The target is YlbF, a cell fate regulator of the YheA/YmcA/DUF963 family from Eubacteriaceae, and the sequence shown may be just one domain of it. The binding site is mostly helical, with a methionine-rich stretch, an aromatic patch and charged residues around them.

Target sequence: MKNIYDEAHNLAQAIKESPEGQRFREAQDRLKASPDSERMAKDFFAKQMMVQTRQMMGQELSQEEIADFNIQATAVMGNPDVAQYIQAQMAFITIYQDVLKIVNDAAGIDMDFFGNAGA

The binder is an 87-residue miniprotein with three helices.

Starting design: SEDLAEWVAKAALRLMDEVDDAESGEEAKEIIKAYRKEFKPELFERYASGEITDKEFKALKKVMKLAFLYAYFIALEIAEREEEERQ

Computed backbone of the complex, before any changes:
Amino acid sequence: MKNIYDEAHNLAQAIKESPEGQRFREAQDRLKASPDSERMAKDFFAKQMMVQTRQMMGQELSQEEIADFNIQATAVMGNPDVAQYIQAQMAFITIYQDVLKIVNDAAGIDMDFFGNAGA
Amino acid sequence: SEDLAEWVAKAALRLMDEVDDAESGEEAKEIIKAYRKEFKPELFERYASGEITDKEFKALKKVMKLAFLYAYFIALEIAEREEEERQ
Repeated sequence: MKNIYDEAHNLAQAIKESPEGQRFREAQDRLKASPDSERMAKDFFAKQMMVQTRQMMGQELSQEEIADFNIQATAVMGNPDVAQYIQAQMAFITIYQDVLKIVNDAAGIDMDFFGNAGA
Repeated sequence: SEDLAEWVAKAALRLMDEVDDAESGEEAKEIIKAYRKEFKPELFERYASGEITDKEFKALKKVMKLAFLYAYFIALEIAEREEEERQ
């Protein structure tokens, strides 16, 4: 009979050792070595959230908002540490969500980020 | 009159800044817990009262879900480095 806590520890270790986990850890380390790059990444993430929220709500972006986003996106693409970090972050979030889906589907549980069962 | 898109983006940025500045993994986790305790009831109250629409509620929830996930990974990274330093 399998011990669920042993398997959970094995899963946690597999996530840490995954290519996505390792790349994310490495990208985090490079980003933290540069406060300017770290600030750029956070500012871009916040801008993406604002843009995504407007789009999901059916709101138009102003010409100023589009210009600001394009400027930040260009700066990000020109900074390899920030660009690699964003790519690694998205890849890691994807595998983490895939793993959570497998566990939730097997258990018949629907949990969100807020720790509640269901919406 | 409140710009919900700007509001959520500012909340996410503040969360990330505070978690990055935490002195320990435990402090980082307490910061995330505090934000969750404040944000979640406010969001649901606005939705239940009709202040925000279904579409707005779903957008804010999805965006903050990503912000909390990012913050949790930072907190775990801080905690892991503390453990490595003890070994």

Nothing here comes from an assay: all structures and effects on binding are computed predictions. Each step makes one or two swaps in the current lead, which is the best design so far, and the lead changes only when a variant beats it. Swapped residues always belong to the binder, and their contact partners to the target.

## Step 1: R81Y and E84S

Problem: In helix 3, R81 forms a salt bridge with the target's D29 but sits near the positive R25, which pairs with E84. With R81Y and E84S, is the variant predicted to bind less or more avidly than the starting design?

Solution: About equally avidly. Neither new residue keeps a lasting contact, while binder E6 gains a salt bridge to R54. The two lost bridges appear dispensable.

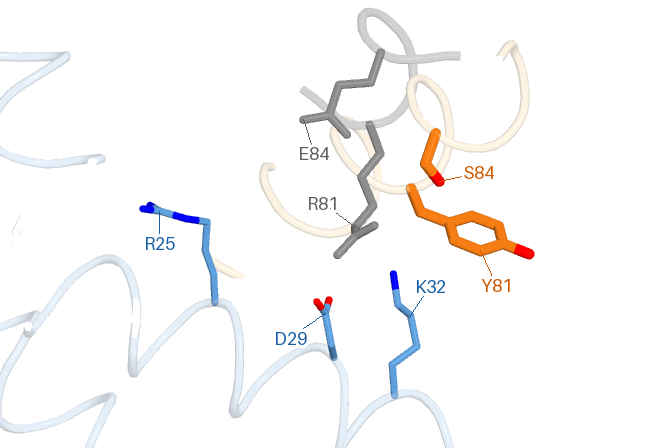
R81Y and E84S near R25, D29 and K32, with old side chains gray, new ones orange and target residues blue. Each close-up shows one of several predicted models, with close polar atoms joined by dashes; only those that persist from model to model count as bonds in the text.

## Step 2: D20E

Problem: D20, in helix 1, bridges to the target's K32 and K42, close to the negative E38. Indicate whether D20E raises, lowers or preserves predicted binding.

Solution: It lowers it. Glutamate keeps K42 and stays near E38, but loses K32. The extra methylene probably moves the charge away from the spot that serves both lysines.

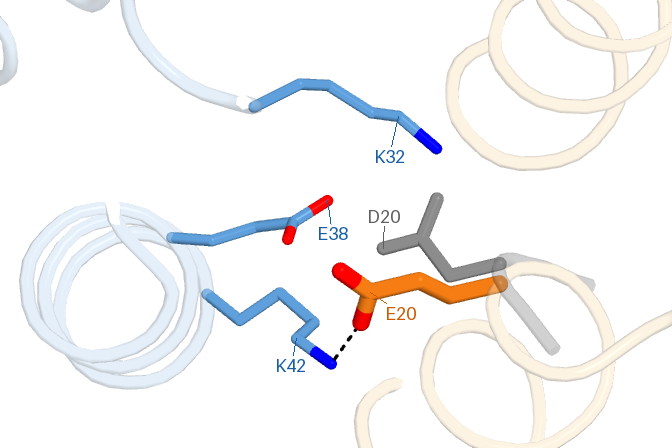
D20E with the target's K32, E38 and K42.

## Step 3: K65L and F73Y

Problem: In helix 3, K65 grazes the target's Q97, and F73 nestles among F24, F92, I93 and Y96. Is it true that K65L with F73Y would leave predicted binding unaffected?

Solution: No, it drops sharply. The binder cannot be placed reliably, so the new contacts are unknown. A hydroxyl may be unwelcome in this oily patch, but either swap could be responsible.

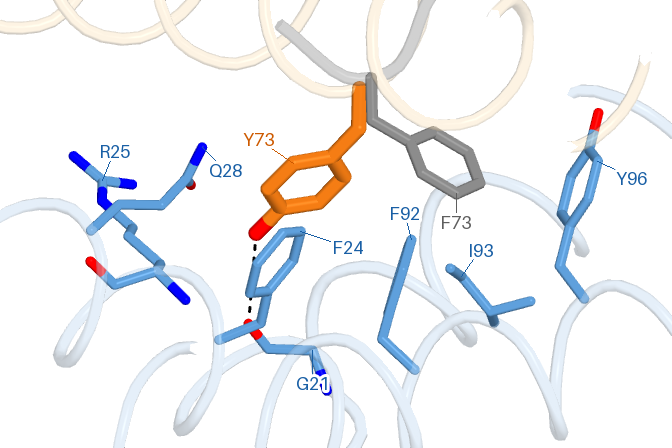
F73Y with the target's F24, F92, I93 and Y96.

## Step 4: D20T and A67D

Problem: D20 pairs with two target lysines, and A67, in helix 3, rests against M49. Is a variant with D20T and A67D expected to bind less or more avidly?

Solution: Far less avidly. T20 has hydrogen bonds in place of salt bridges, D67 presses a charge against M49, and binder V8, L13 and K55 each lose a contact. Both swaps plausibly hurt.

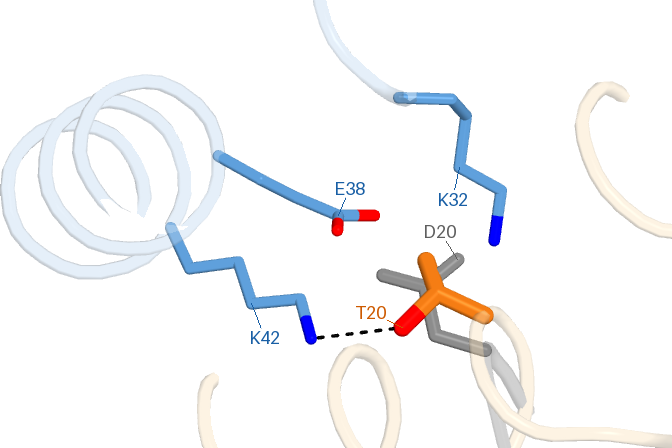
D20T with the target's K32, E38 and K42.

## Step 5: F39V and E56F

Problem: F39, in helix 2, has no regular partner on the target, while E56, in helix 3, lies against M57. Do F39V and E56F raise, lower or preserve predicted binding?

Solution: They lower it greatly, and no dependable model of the complex emerges. Shrinking F39 might disturb the binder's own fold, but there are no contacts to explain the loss or separate the swaps.

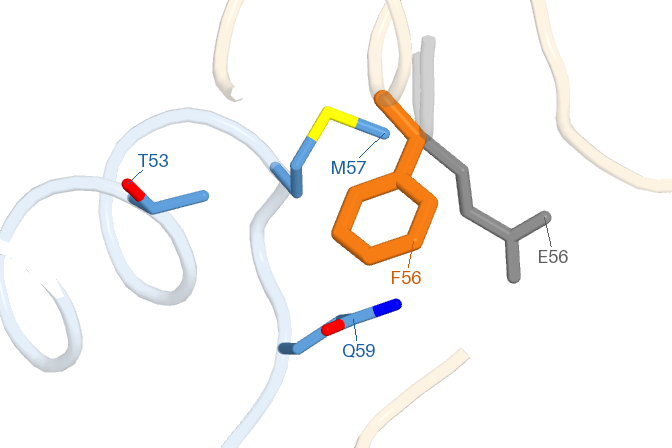
E56F with the target's T53, M57 and Q59.

## Step 6: K58R and E80Q

Problem: In helix 3, K58 brushes the target's M56, and E80 bridges to K16 and R25. Would K58R with E80Q leave modelled binding unaffected?

Solution: Yes, essentially. R58 stays marginal, Q80 hydrogen-bonds to R25, and binder R81 picks up K32. A neutral polar group seems adequate at position 80.

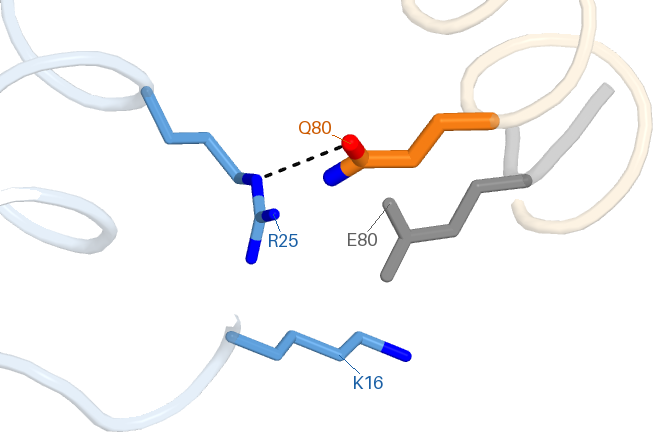
E80Q with the target's K16 and R25.

## Step 7: E6M and L60V

Problem: E6, in helix 1, only skims the target's M50 and R54, as L60 in helix 3 skims T53. Do E6M and L60V make predicted binding less or more avid?

Solution: It stays about the same. Both replacements remain on the fringe, probably too distant to matter, and binder V8 and K55 each shed a contact at no evident cost.

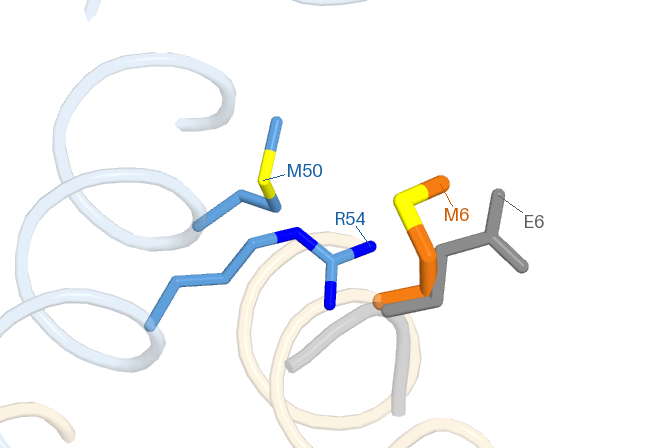
E6M with the target's M50 and R54.

## Step 8: K40D and Y70H

Problem: K40, in helix 2, touches the target's F114 and hydrogen-bonds to N116, while Y70, in helix 3, meets Q89. Indicate whether K40D with Y70H raises, lowers or preserves predicted binding.

Solution: It preserves it. D40 lets go of the target, whereas H70 reaches F45, Q89 and I93 and hydrogen-bonds to Q89. Binder L60 also meets M57. Gains and losses may cancel, or all may be minor.

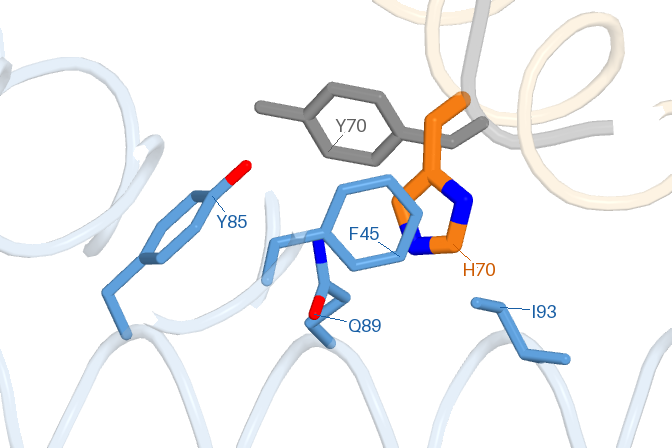
Y70H with the target's F45, Y85, Q89 and I93.

## Step 9: V63Q and R81K

Problem: V63, in helix 3, sits against the target's M49, Q52 and T53, and R81 pairs with D29 near R25. Is it true that V63Q with R81K would leave predicted binding unaffected?

Solution: No, it rises, and both swaps enter the current lead. Q63 lies along M49 and M56 and hydrogen-bonds to Q52, T53 and the M49 backbone, which valine's side chain cannot do. K81 keeps D29 without crowding R25. The new hydrogen bonds are a likely cause, though neither swap is tested alone.

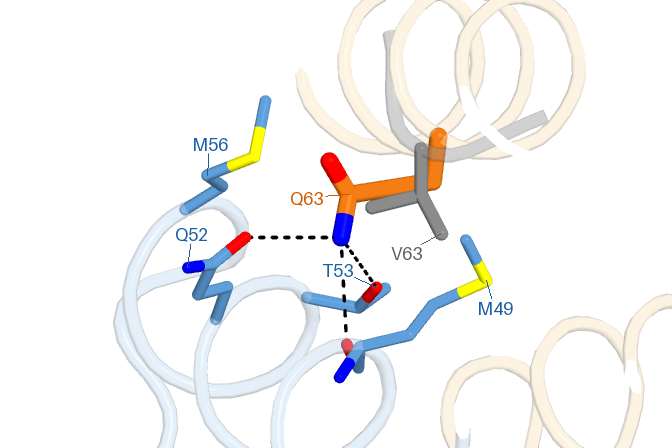
V63Q with the target's M49, Q52, T53 and M56.

## Step 10: F73L

Problem: F73 now contacts the target's F24, F92 and I93. Is the F73L variant predicted to bind less or more avidly than the current lead?

Solution: About equally avidly. Leucine keeps all three partners, and binder M64 and L69 add contacts with F113 and Q97, respectively. The patch seems to need hydrophobic bulk, with the ring optional.

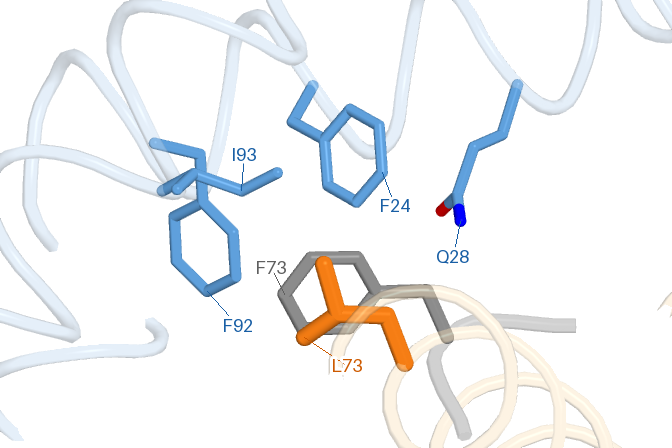
F73L with the target's F24, F92 and I93.

## Step 11: L4W and E77Q

Problem: L4, in helix 1, leans on the target's M57, and E77, in helix 3, on Q28. Do L4W and E77Q raise, lower or preserve computed binding?

Solution: They preserve it. W4 finds only M57 despite its size, and Q77 hydrogen-bonds to the Q28 backbone. Neither gains a partner, which may explain the tie.

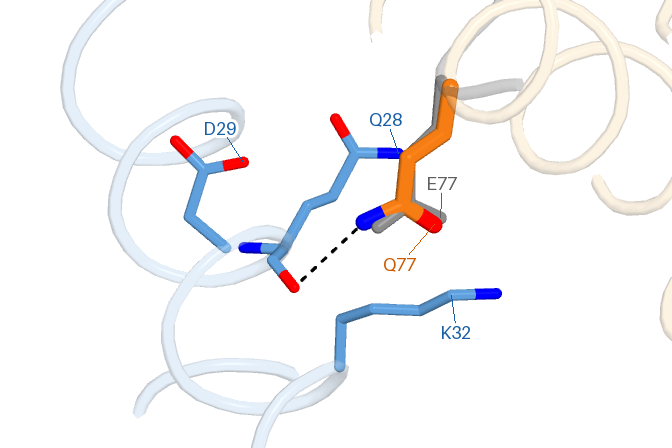
E77Q with the target's Q28, D29 and K32.

## Step 12: L76W

Problem: L76, in helix 3, makes no consistent contact with the target. Would L76W leave predicted binding unaffected?

Solution: Yes, essentially. Tryptophan reaches F92, but one contact at the edge of the aromatic patch apparently adds little.

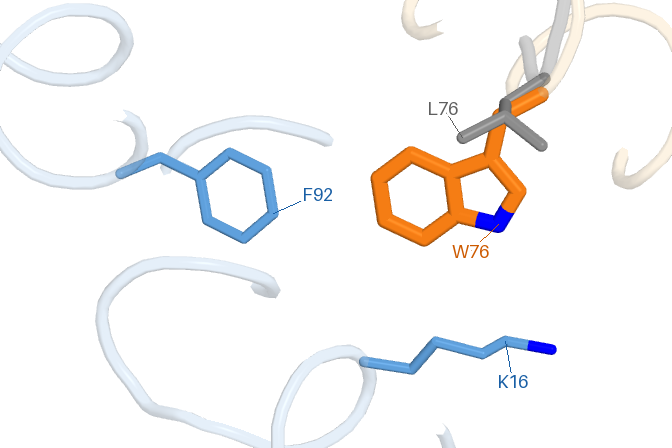
L76W with the target's K16 and F92.

## Step 13: E56D

Problem: E56 rests against the target's M57. Is the E56D variant expected to bind less or more avidly?

Solution: About equally avidly. Aspartate still reaches M57, and binder A9 picks up M49. With no salt bridge to maintain, the acid's length probably matters less here than at position 20.

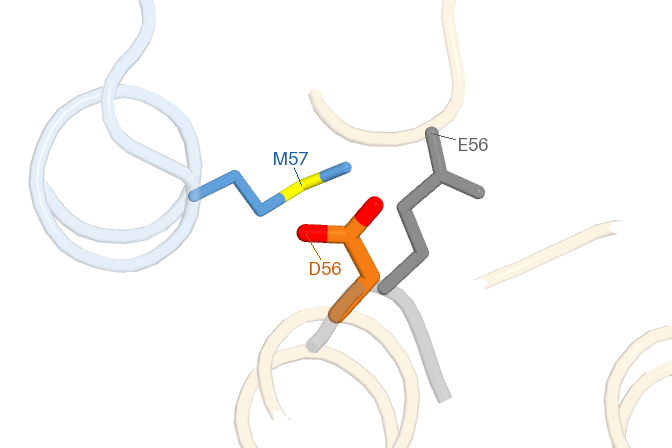
E56D with the target's M57.

## Step 14: E6Y and M16L

Problem: In the current lead, E6 bridges to the target's R54 near the negative E65, and M16, also in helix 1, touches F45. Indicate whether E6Y with M16L raises, lowers or preserves predicted binding.

Solution: It preserves it. Y6 covers M50, R54 and E65, hydrogen-bonding to the last, and L16 meets K42 and F45. The added packing may merely repay the lost salt bridge.

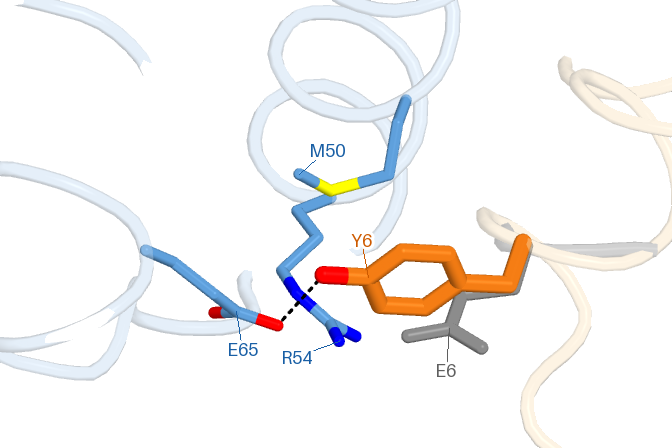
E6Y with the target's M50, R54 and E65.

## Step 15: Q63Y and E80A

Problem: Q63 hydrogen-bonds to the target's Q52, T53 and M49 backbone, and E80 pairs with R25. Is it true that Q63Y with E80A would leave modelled binding unaffected?

Solution: No, it drops. Y63 touches the same neighbours without the hydrogen bonds, and A80 loses R25. Step 6 suggests that the charge at 80 is expendable, which points toward position 63, but alanine also gives up the hydrogen bond that Q80 makes.

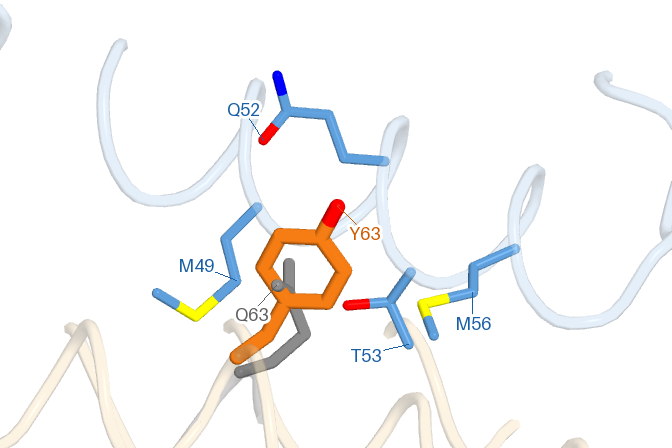
Q63Y with the target's M49, Q52, T53 and M56.

## Step 16: E77D

Problem: E77 lies against the target's Q28. Does E77D make predicted binding less or more avid?

Solution: It stays about the same. D77 leaves Q28 and sits near the negative D29, and binder F73 loses I93. That these changes cost so little suggests the glutamate contributes little.

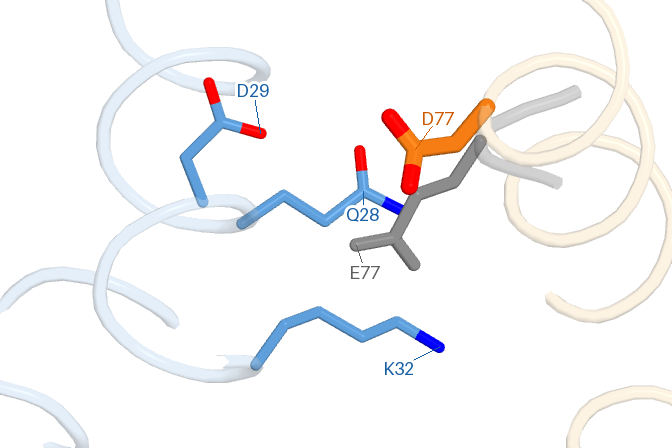
E77D with the target's Q28, D29 and K32.

## Step 17: A67Y

Problem: In the current lead, A67 only lightly contacts the target's F45 and M49. Does A67Y raise, lower or preserve predicted binding?

Solution: It lowers it, although Y67 meets M49 and binder Q63 packs against T53. The contacts show no clear cause. Since the A67D variant also fares poorly, the space may suit only a small, nonpolar side chain.

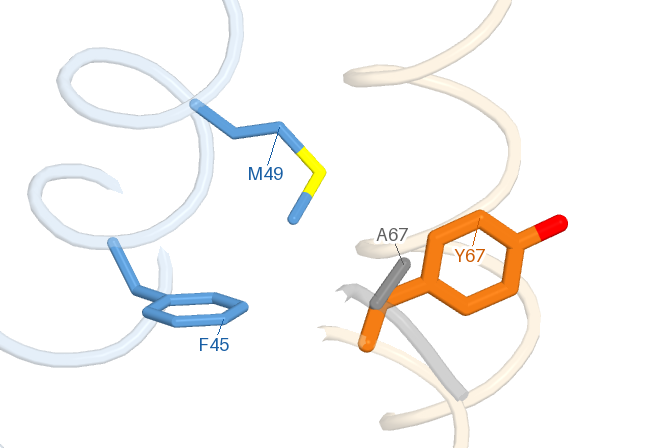
A67Y with the target's F45 and M49.

## Step 18: E77Y

Problem: E77 still has the target's Q28 as its only partner. Would E77Y leave predicted binding unaffected?

Solution: No, it rises, and E77Y joins the current lead. The ring spreads across R25, Q28, D29 and K32 and hydrogen-bonds to D29, although binder K81 now sits near R25. Removing the charge brings no gain in step 11, so the broader contact is the likelier reason.

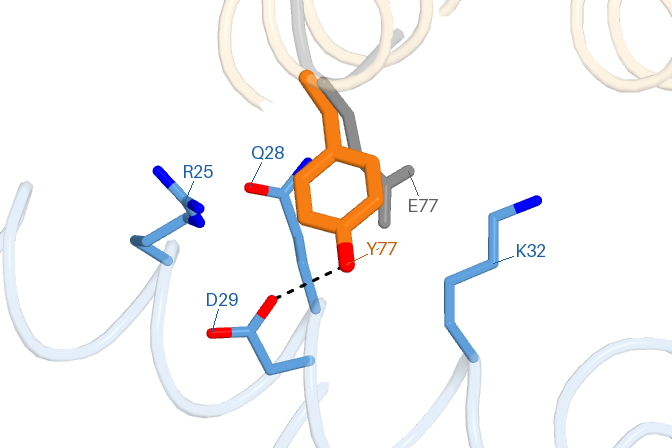
E77Y with the target's R25, Q28, D29 and K32.

## Step 19: Y70Q and Y72E

Problem: Y70 now contacts the target's F45, Q89 and I93, while Y72, also in helix 3, has no stable partner. Is a variant with Y70Q and Y72E predicted to bind less or more avidly?

Solution: More avidly, and both swaps are kept. Q70 retains F45 and hydrogen-bonds to Y85 and Q89, while binder L66 and A67 settle against M49. A slimmer polar side chain may allow a closer fit. E72 stays clear of the target, but an indirect contribution is possible.

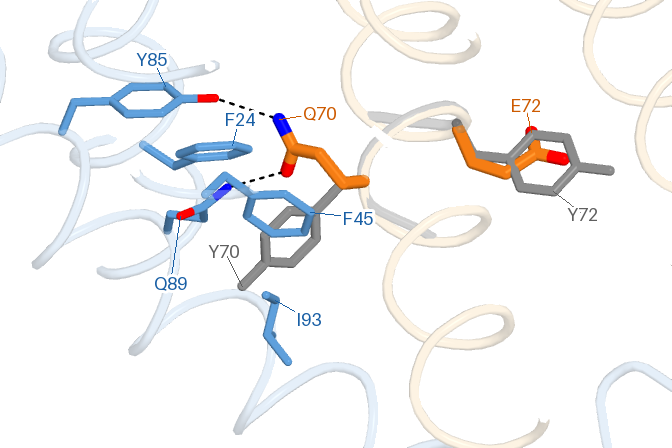
Y70Q and Y72E with the target's F45, Y85, Q89 and I93.

## What this target wants

The best design overall carries V63Q, Y70Q, Y72E, E77Y and R81K. It is predicted to bind far better than the start, with a confidently modelled interface.

Final design: SEDLAEWVAKAALRLMDEVDDAESGEEAKEIIKAYRKEFKPELFERYASGEITDKEFKALKKQMKLAFLQAEFIALYIAEKEEEERQ

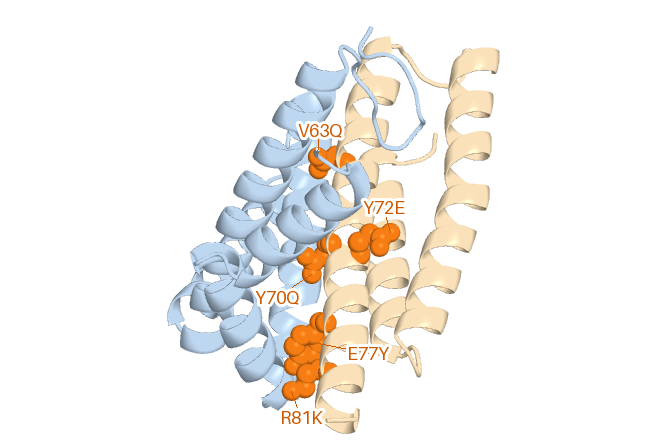
The final complex, with the target pale blue, the binder pale orange and the side chains that differ from the start as orange spheres.

The predictions favor a largely hydrophobic interface built on binder helices 1 and 3. Binder positions 4, 5, 8, 9, 12, 13, 16 and 59 cover the target's helix from K42 to M57, though most go untested. Binder L66, L69 and F73 extend this surface to I93 and nearby aromatics, with leucine serving equally well at 73.

Polar groups are favored where they find specific partners: glutamine at binder position 63 for T53 and the M49 backbone, and at 70 for Y85 and Q89, though each arrives with a second swap. Tyrosine at 77, spanning the target's R25 to K32, is the one gain traced to a single swap. Position 20 prefers aspartate, which reaches both K32 and K42, and 67 does best as alanine. The outlying salt bridges from 80, 81 and 84 look less important, and extra bulk at 4, 6 or 76 brings no predicted gain.

The predictions argue against lengthening D20 or enlarging A67. They also disfavor the pairs K65L with F73Y, D20T with A67D, F39V with E56F, and Q63Y with E80A, within which the blame remains unresolved.